The binder covered a mixed surface on a DUF1236 domain-containing protein from Aurantimonadaceae: a hydrophobic patch formed by helix and strand residues, together with nearby loops and several charged side chains. The binder, a 68-residue minibinder, met this surface with its second helix and second strand.

Target sequence: MSRFGITWAAALAASLGFVTVSAQAKVNVVQFAASNPVANASLQNPPSLGASVPSSVNLQSIDGASNFGYFYYNGQPVIVDMRTRAIVKIGA

Starting binder sequence: SIIYITIDGPPRSEEEKRRIKEEVRRFVRENKRPGDEVRIILDFPPESPDAENDMLEFYSDLRDIADQ

The two are predicted to dock like this:
């Protein structure tokens, strides 16, 4: 007669060899920094891409995105690679 | 010494991202010496807020490669 479609069910199977894709909320780093302003840092030189952030500047952490942090300079967020303290993005 | 790797435009596909990552991996393997620091610069304007976060993810992938 008729056949019902077999529902593909990666689910319960915990099937050996299946990778369960978890939808994790990704943190929007730039939006987080723009929405969470902090006091401007004092820098001898204006920030520039690839420049190192002095250790005297406190970097703000971003929950869920530990590879990046930020500080504010002249009213703008500056995104920093937490592994190297190198500036990755300037401004909004 | 400091090695600068500059990517001048946003990758247009996942395949292009993969090719750039392989190119960076090869460059680092051939040119980086002990004590060198690698600086990665994505020198292209963001096209949207979503593109900015995609850019940072791409940066993180390249950083992983440079640190291997």
């Amino acid at each position: 007669m008729s056949r019902f479609g077999i529902t593909w069910a990666a689910a319960l199977a915990a099937s050996l060899g299946f990778v369960t894709v978890s939808a994790q909320a990704k943190v929007n780093v730039v939006q987080f920094a723009a929405s969470n302003p902090v006091a401007n840092a004092s820098l001898q030189n204006p920030p520039s891409l690839g420049a190192s952030v002095p250790s005297s500047v406190n970097l703000q952490s971003i929950d869920g995105a530990s590879n990046f942090g930020y500080f504010y300079y002249n009213g703008q967020p500056v995104i920093v690679d937490m592994r190297t303290r190198a500036i990755v993005k300037i401004g909004a | 010494s400091i090695i600068y790797i500059t990517i001048d435009g946003p990758p247009r596909s996942e395949e292009e991202k993969r090719r750039i990552k392989e190119e960076v991996r090869r460059f680092v393997r051939e040119n980086k010496r002990p004590g060198d620091e690698v600086r990665i610069i994505l020198d292209f304007p963001p096209e949207s807020p979503d593109a900015e976060n995609d850019m940072l993810e791409f940066y993180s992938d390249l950083r992983d490669i440079a640190d291997q």

All structures and changes in binding described here came from computation, and none was measured.

## Variant 1: p.Ser60Asp

In the binder's second helix, p.Ser60Asp was predicted to improve binding over the start. Serine had hydrogen-bonded to target Asn67 and rested against Phe68. Aspartate kept both interactions, fitted against Asn67 and added a salt bridge to target Arg83, while the pose shifted and binder Glu52 left target Val30. The gain may have come from fit, charge or both. The swap was carried forward.

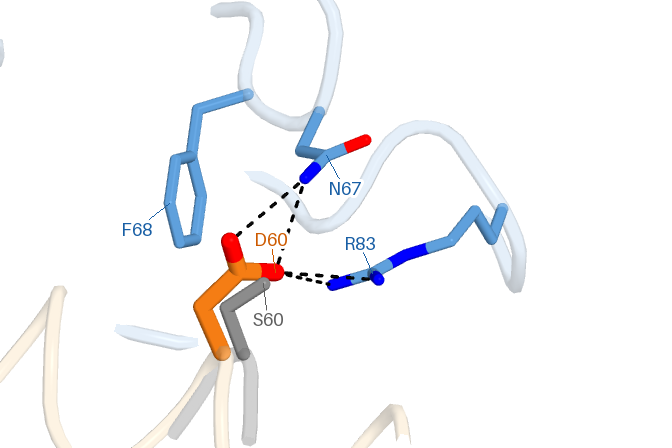
The p.Ser60Asp swap, with the old side chain gray, the new one orange, and target Asn67, Phe68 and Arg83 blue. Only one of the repeated predictions is pictured each time, with dashes for its possible hydrogen bonds; the text goes by what most predictions agree on, which may be fewer bonds.

## Variant 2: p.Leu56Arg

The swap p.Leu56Arg, in the same helix, was expected to hurt greatly compared with the best design so far. Leucine had sat among target Val29, Phe68 and Ile79, and with arginine the binder could not be placed reliably. Burying a charge in that hydrophobic patch was probably too costly.

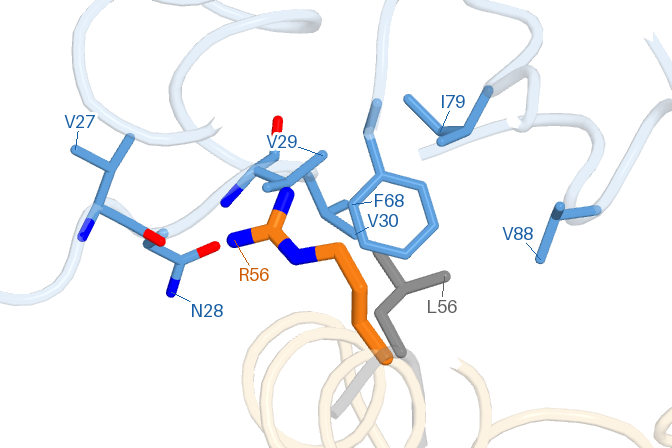
The p.Leu56Arg variant laid onto the earlier pose, near target Val29, Phe68, Ile79 and Val88.

## Variant 3: p.Asn53Leu

Also in the second helix, p.Asn53Leu was predicted to impair binding. Asparagine had contacted target Asn28 and hydrogen-bonded to the backbone of Val29. Leucine lay against target Lys26 and Asn28 but could not supply that bond, a plausible cause of the decline. The shifted binder gained contacts through its strands, but its Glu52 and Met55 no longer rested against target Lys89, and its Asp60 lost the hydrogen bond to target Asn67.

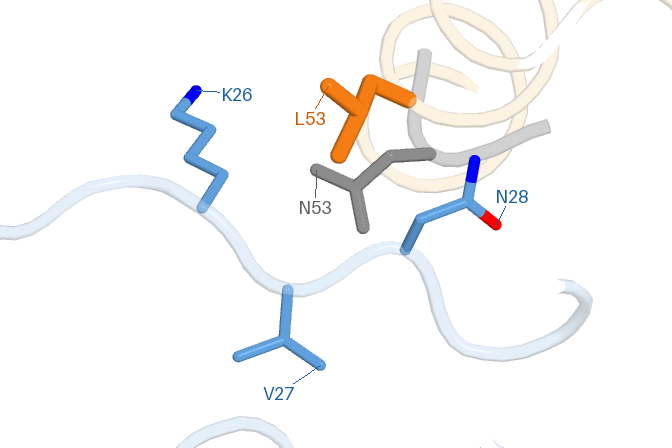
The p.Asn53Leu swap, with the old binder laid onto the new pose, beside target Lys26, Val27 and Asn28.

## Variant 4: p.Ile41Gln

On the binder's second strand, p.Ile41Gln was predicted to impair binding severely. Isoleucine had nestled against Leu49 and Gly50 in a target loop, whereas the variant had no dependable pose. A flexible, polar amide likely made a poor partner for the target's leucine.

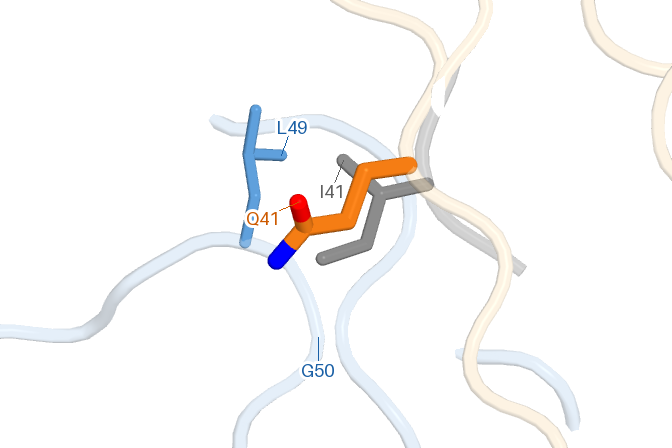
The p.Ile41Gln swap beside target Leu49 and Gly50.

## Variant 5: p.Asp60Glu

Lengthening the acidic side chain with p.Asp60Glu was expected to hurt considerably. Glutamate retained aspartate's interactions with target Asn67, Phe68 and Arg83, although the pose moved and binder Arg63 lost touch with target Thr84. The extra methylene may have strained the fit, but the contacts did not explain so large a drop.

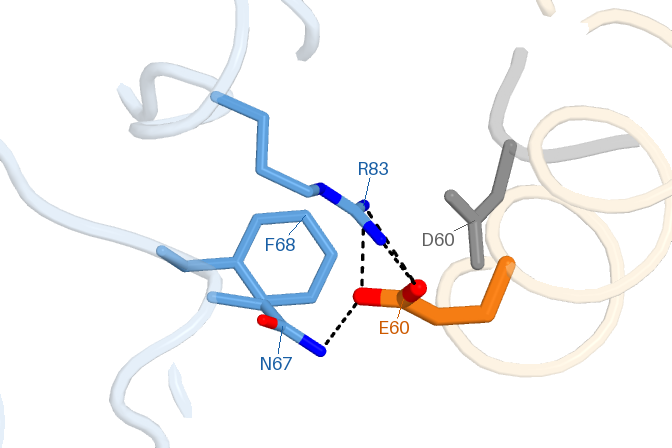
The p.Asp60Glu swap among target Asn67, Phe68 and Arg83.

## Variant 6: p.Leu42Glu

The second-strand swap p.Leu42Glu was predicted to impair binding sharply. Leucine had only grazed target Leu49, yet glutamate left the binder's placement uncertain. So light a contact hardly accounted for this, and the leucine may instead have supported the binder's own fold.

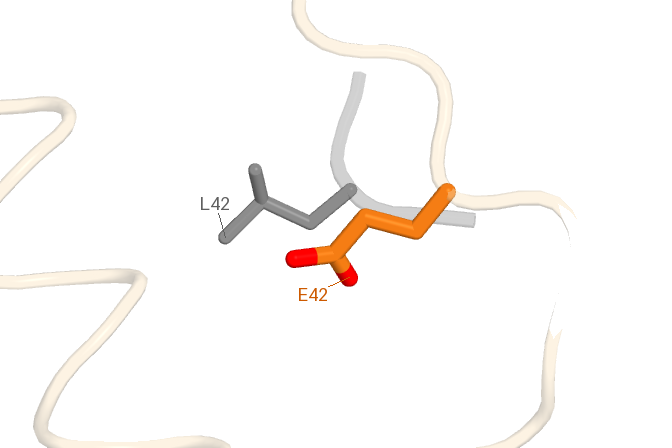
The p.Leu42Glu variant laid onto the earlier pose, with no target residue close enough to draw.

## Variant 7: p.Arg39Tyr

On the same strand, p.Arg39Tyr was expected to hurt badly. Arginine had hydrogen-bonded to target Ser52 and the backbone of Gly50, and no trustworthy complex emerged with tyrosine. A rigid ring with a single hydroxyl probably could not reproduce arginine's bonds to this loop.

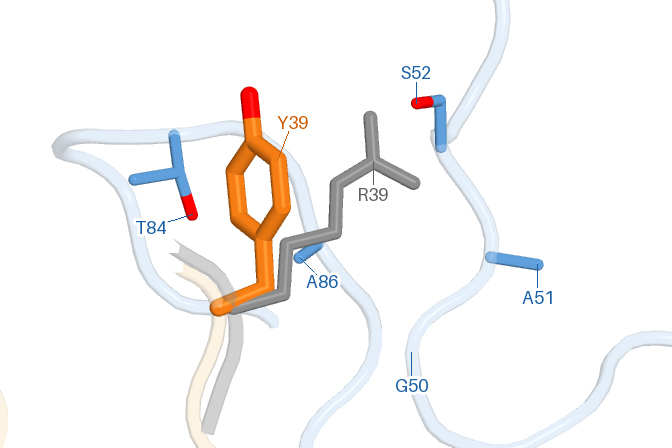
The p.Arg39Tyr variant laid onto the earlier pose, near target Gly50, Ala51 and Ser52.

## Variant 8: p.Arg39Trp

The swap p.Arg39Trp was predicted to impair binding heavily. Arginine's bonds to target Gly50 and Ser52 again gave way to an unresolved pose. Both aromatic results suggested that this loop favored flexible hydrogen-bond donors over bulk, and Arg39 stayed in the binder.

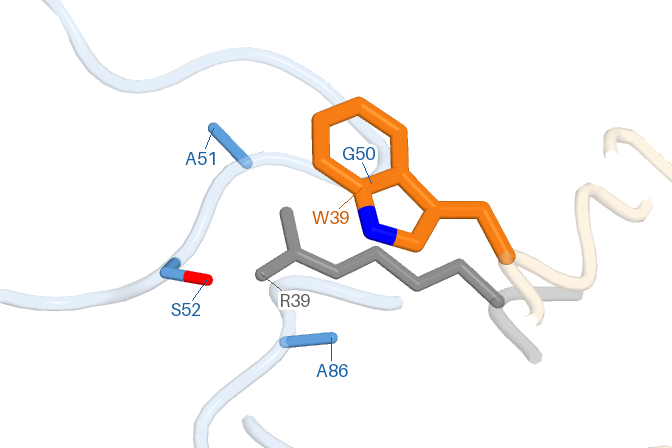
The p.Arg39Trp swap beside target Gly50, Ala51, Ser52 and Ala86.

## Variant 9: p.Pro45Glu

In a binder loop, p.Pro45Glu was expected to help greatly. Proline had made no lasting target contact, and glutamate only brushed target Lys89. As the pose shifted, binder Pro46 met that lysine and binder Glu52 regained target Val30, while binder Asn53 lost its bond to the backbone of target Val29. A freer loop and a negative charge near the lysine may both have contributed. This became the best design so far.

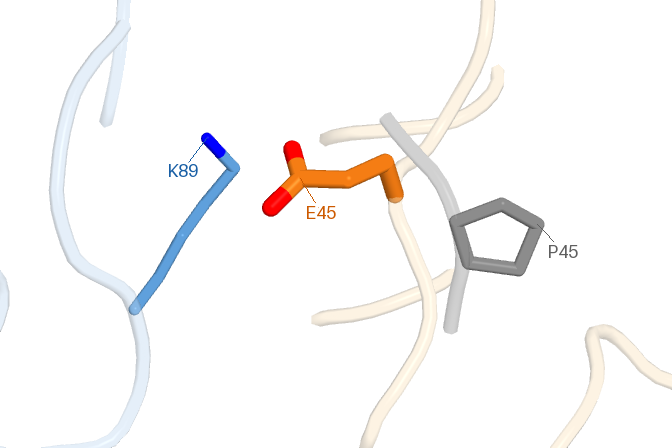
The p.Pro45Glu swap near target Lys89.

## Variant 10: p.Ile41Tyr

Back on the second strand, p.Ile41Tyr was predicted to impair binding drastically. Isoleucine had fitted against target Leu49 and Gly50, but the tyrosine variant found no convincing position. Its ring and hydroxyl were perhaps too large or too polar for that spot.

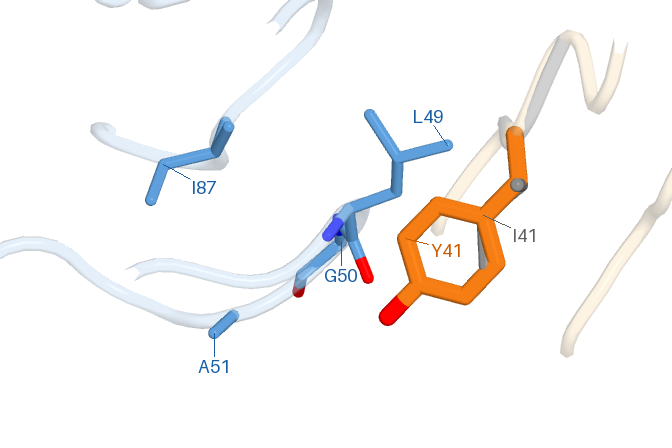
The p.Ile41Tyr variant laid onto the earlier pose, near target Leu49, Gly50, Ala51 and Ile87.

## Variant 11: p.Thr6Ile

The swap p.Thr6Ile, in the binder's first strand, was expected to hurt severely. The pose moved, but neither threonine nor isoleucine touched the target consistently, so the contacts offered no explanation.

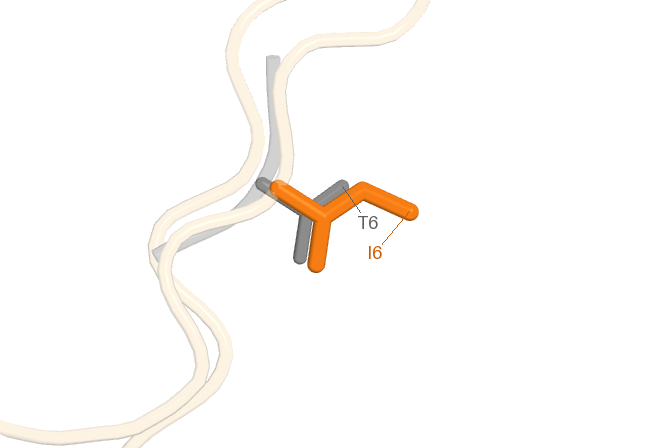
The p.Thr6Ile swap, with no target residue near enough to show.

## Variant 12: p.Ile41His

Introducing p.Ile41His was predicted to impair binding greatly. Where isoleucine had lain against target Leu49 and Gly50, histidine gave no reliable arrangement. Together with glutamine and tyrosine, it pointed to a preference for a compact aliphatic side chain, and isoleucine was retained.

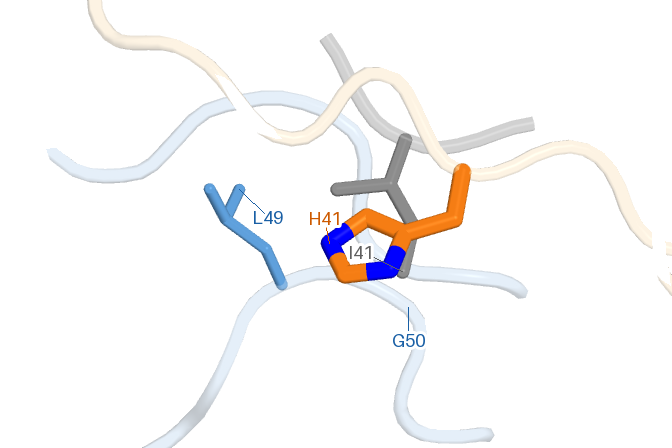
The p.Ile41His swap next to target Leu49 and Gly50.

## Variant 13: p.Asp60Asn

With p.Asp60Asn, predicted binding was essentially unchanged. In a shifted pose, asparagine still lay against target Asn67 and Phe68 but lacked the hydrogen bond to Asn67 and the salt bridge to Arg83. Since the similarly sized amide was tolerated and the longer glutamate was not, size seemed to matter more than charge. Aspartate stayed.

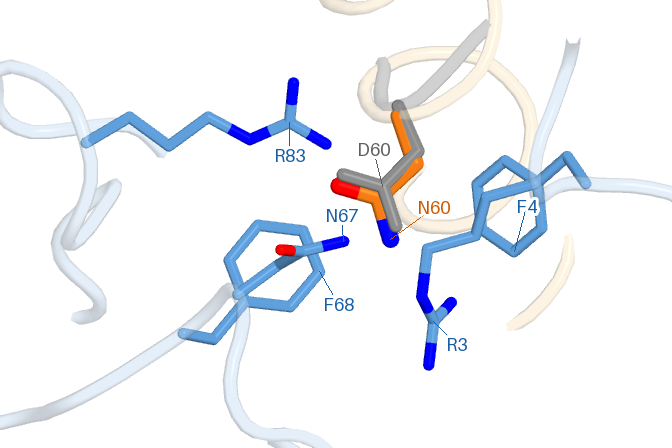
The p.Asp60Asn swap with target residues including Asn67, Phe68 and Arg83.

## Variant 14: p.Leu42Glu

Repeated on the binder that now carried Glu45, p.Leu42Glu was again expected to hurt badly. Leucine had made only glancing contact with target Leu49, and the variant could not be positioned with confidence. The cause remained unclear from the contacts.

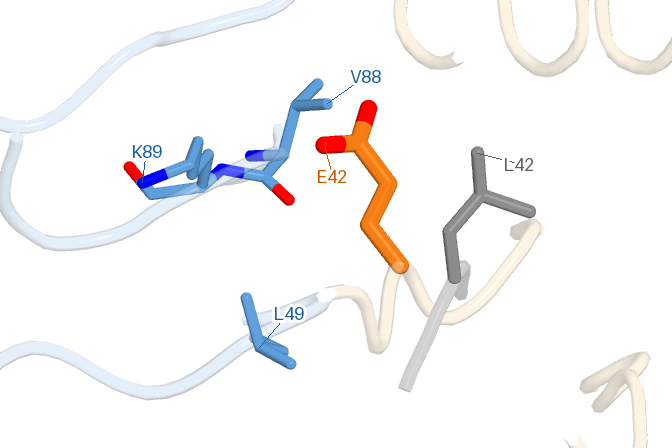
The p.Leu42Glu variant laid onto the earlier pose, near target Leu49, Val88 and Lys89.

## Variant 15: p.Leu56Phe

In the second helix, p.Leu56Phe was predicted to improve binding. In the best design so far, leucine reached target Val29 and Phe68. Phenylalanine kept these and added Val30, Ile79, Val88 and Lys89, apparently filling the hydrophobic patch more completely. The pose adjusted, and binder Glu45 formed a salt bridge with target Lys89. The swap was kept.

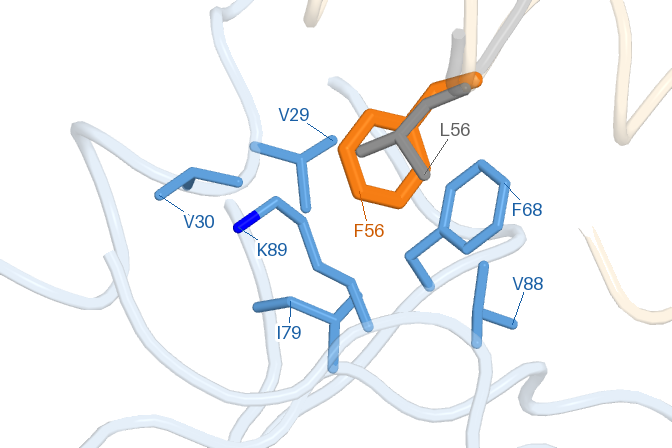
The p.Leu56Phe swap among target Val29, Val30, Phe68, Ile79, Val88 and Lys89.

## Variant 16: p.Arg63Met

Further along that helix, p.Arg63Met was expected to make little difference. Arginine had leaned against target Arg83 and Thr84, while methionine, in a shifted pose, touched only Arg83. The binder's positive charge appeared dispensable here, but the swap was not adopted.

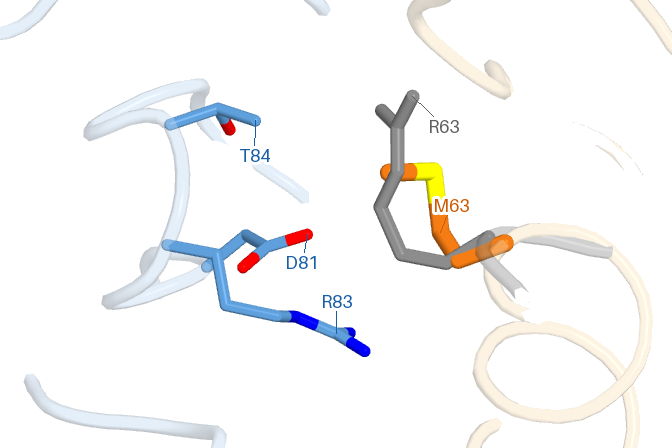
The p.Arg63Met swap beside target Asp81, Arg83 and Thr84.

## Variant 17: p.Met55Gly

The second-helix swap p.Met55Gly was predicted to impair binding sharply. Methionine had rested against target Lys89, whereas glycine made no stable contact. In the altered pose, binder Glu45 and Pro46 also lost that lysine and binder Ile41 left target Gly50, although other strand residues gained contacts with target Gly50 and Val88. Lost packing around the lysine and glycine's tendency to loosen helices were both plausible causes.

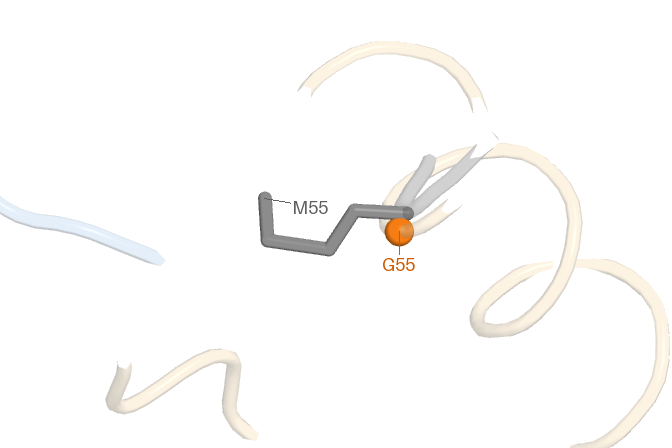
The p.Met55Gly swap, with the old binder laid onto the new pose and no target residue close enough to draw.

## Variant 18: p.Asp60Phe

The swap p.Asp60Phe was expected to hurt greatly. Phenylalanine touched target Asn67 but gave up aspartate's hydrogen bond to it and the interactions with Phe68 and Arg83. The binder moved, its Asn53 no longer lay against target Asn28, and its Arg63 and Asp67 formed salt bridges with target Asp81 and Arg83, respectively. The ring was probably too big for this site.

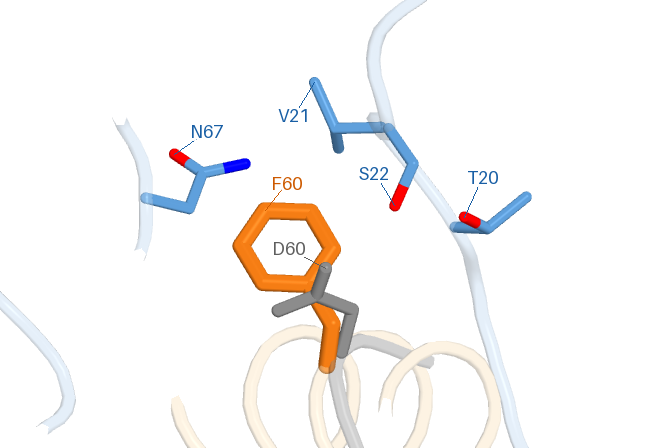
The p.Asp60Phe swap, with the old binder laid onto the new pose, near target Thr20, Val21, Ser22 and Asn67.

## The resulting design

The best design overall was variant 15, carrying p.Pro45Glu+p.Leu56Phe+p.Ser60Asp. Together these swaps were predicted to improve binding greatly over the start, and the interface was modelled with confidence.

Final binder sequence: SIIYITIDGPPRSEEEKRRIKEEVRRFVRENKRPGDEVRIILDFEPESPDAENDMFEFYDDLRDIADQ

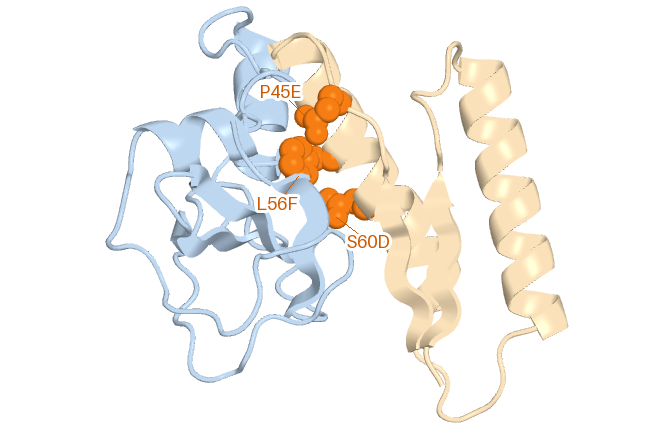
The whole final complex, with the target pale blue, the binder pale orange and the side chains that differ from the start as orange spheres.

The predictions favored a large hydrophobic side chain at binder position 56, facing target Val29, Phe68, Ile79 and Val88, with phenylalanine ahead of leucine. They also favored binder Glu45 and Met55 around target Lys89, binder Asn53 beside target Asn28, and a short polar residue, aspartate or asparagine, at binder position 60. On the binder's second strand, Arg39 suited hydrogen bonding to target Gly50 and Ser52, and aliphatic Ile41 suited target Leu49. Binder position 63 accepted arginine or methionine. Binder Tyr59 and Glu57 bonded to target Asp81 and Lys26, respectively, but were never varied.

In the binder, the predictions argued against arginine at 56, long or bulky residues at 60, aromatics at 39, polar or aromatic residues at 41, leucine at 53 and glycine at 55. They also disfavored glutamate at 42 and isoleucine at 6, although those positions had little or no contact with the target.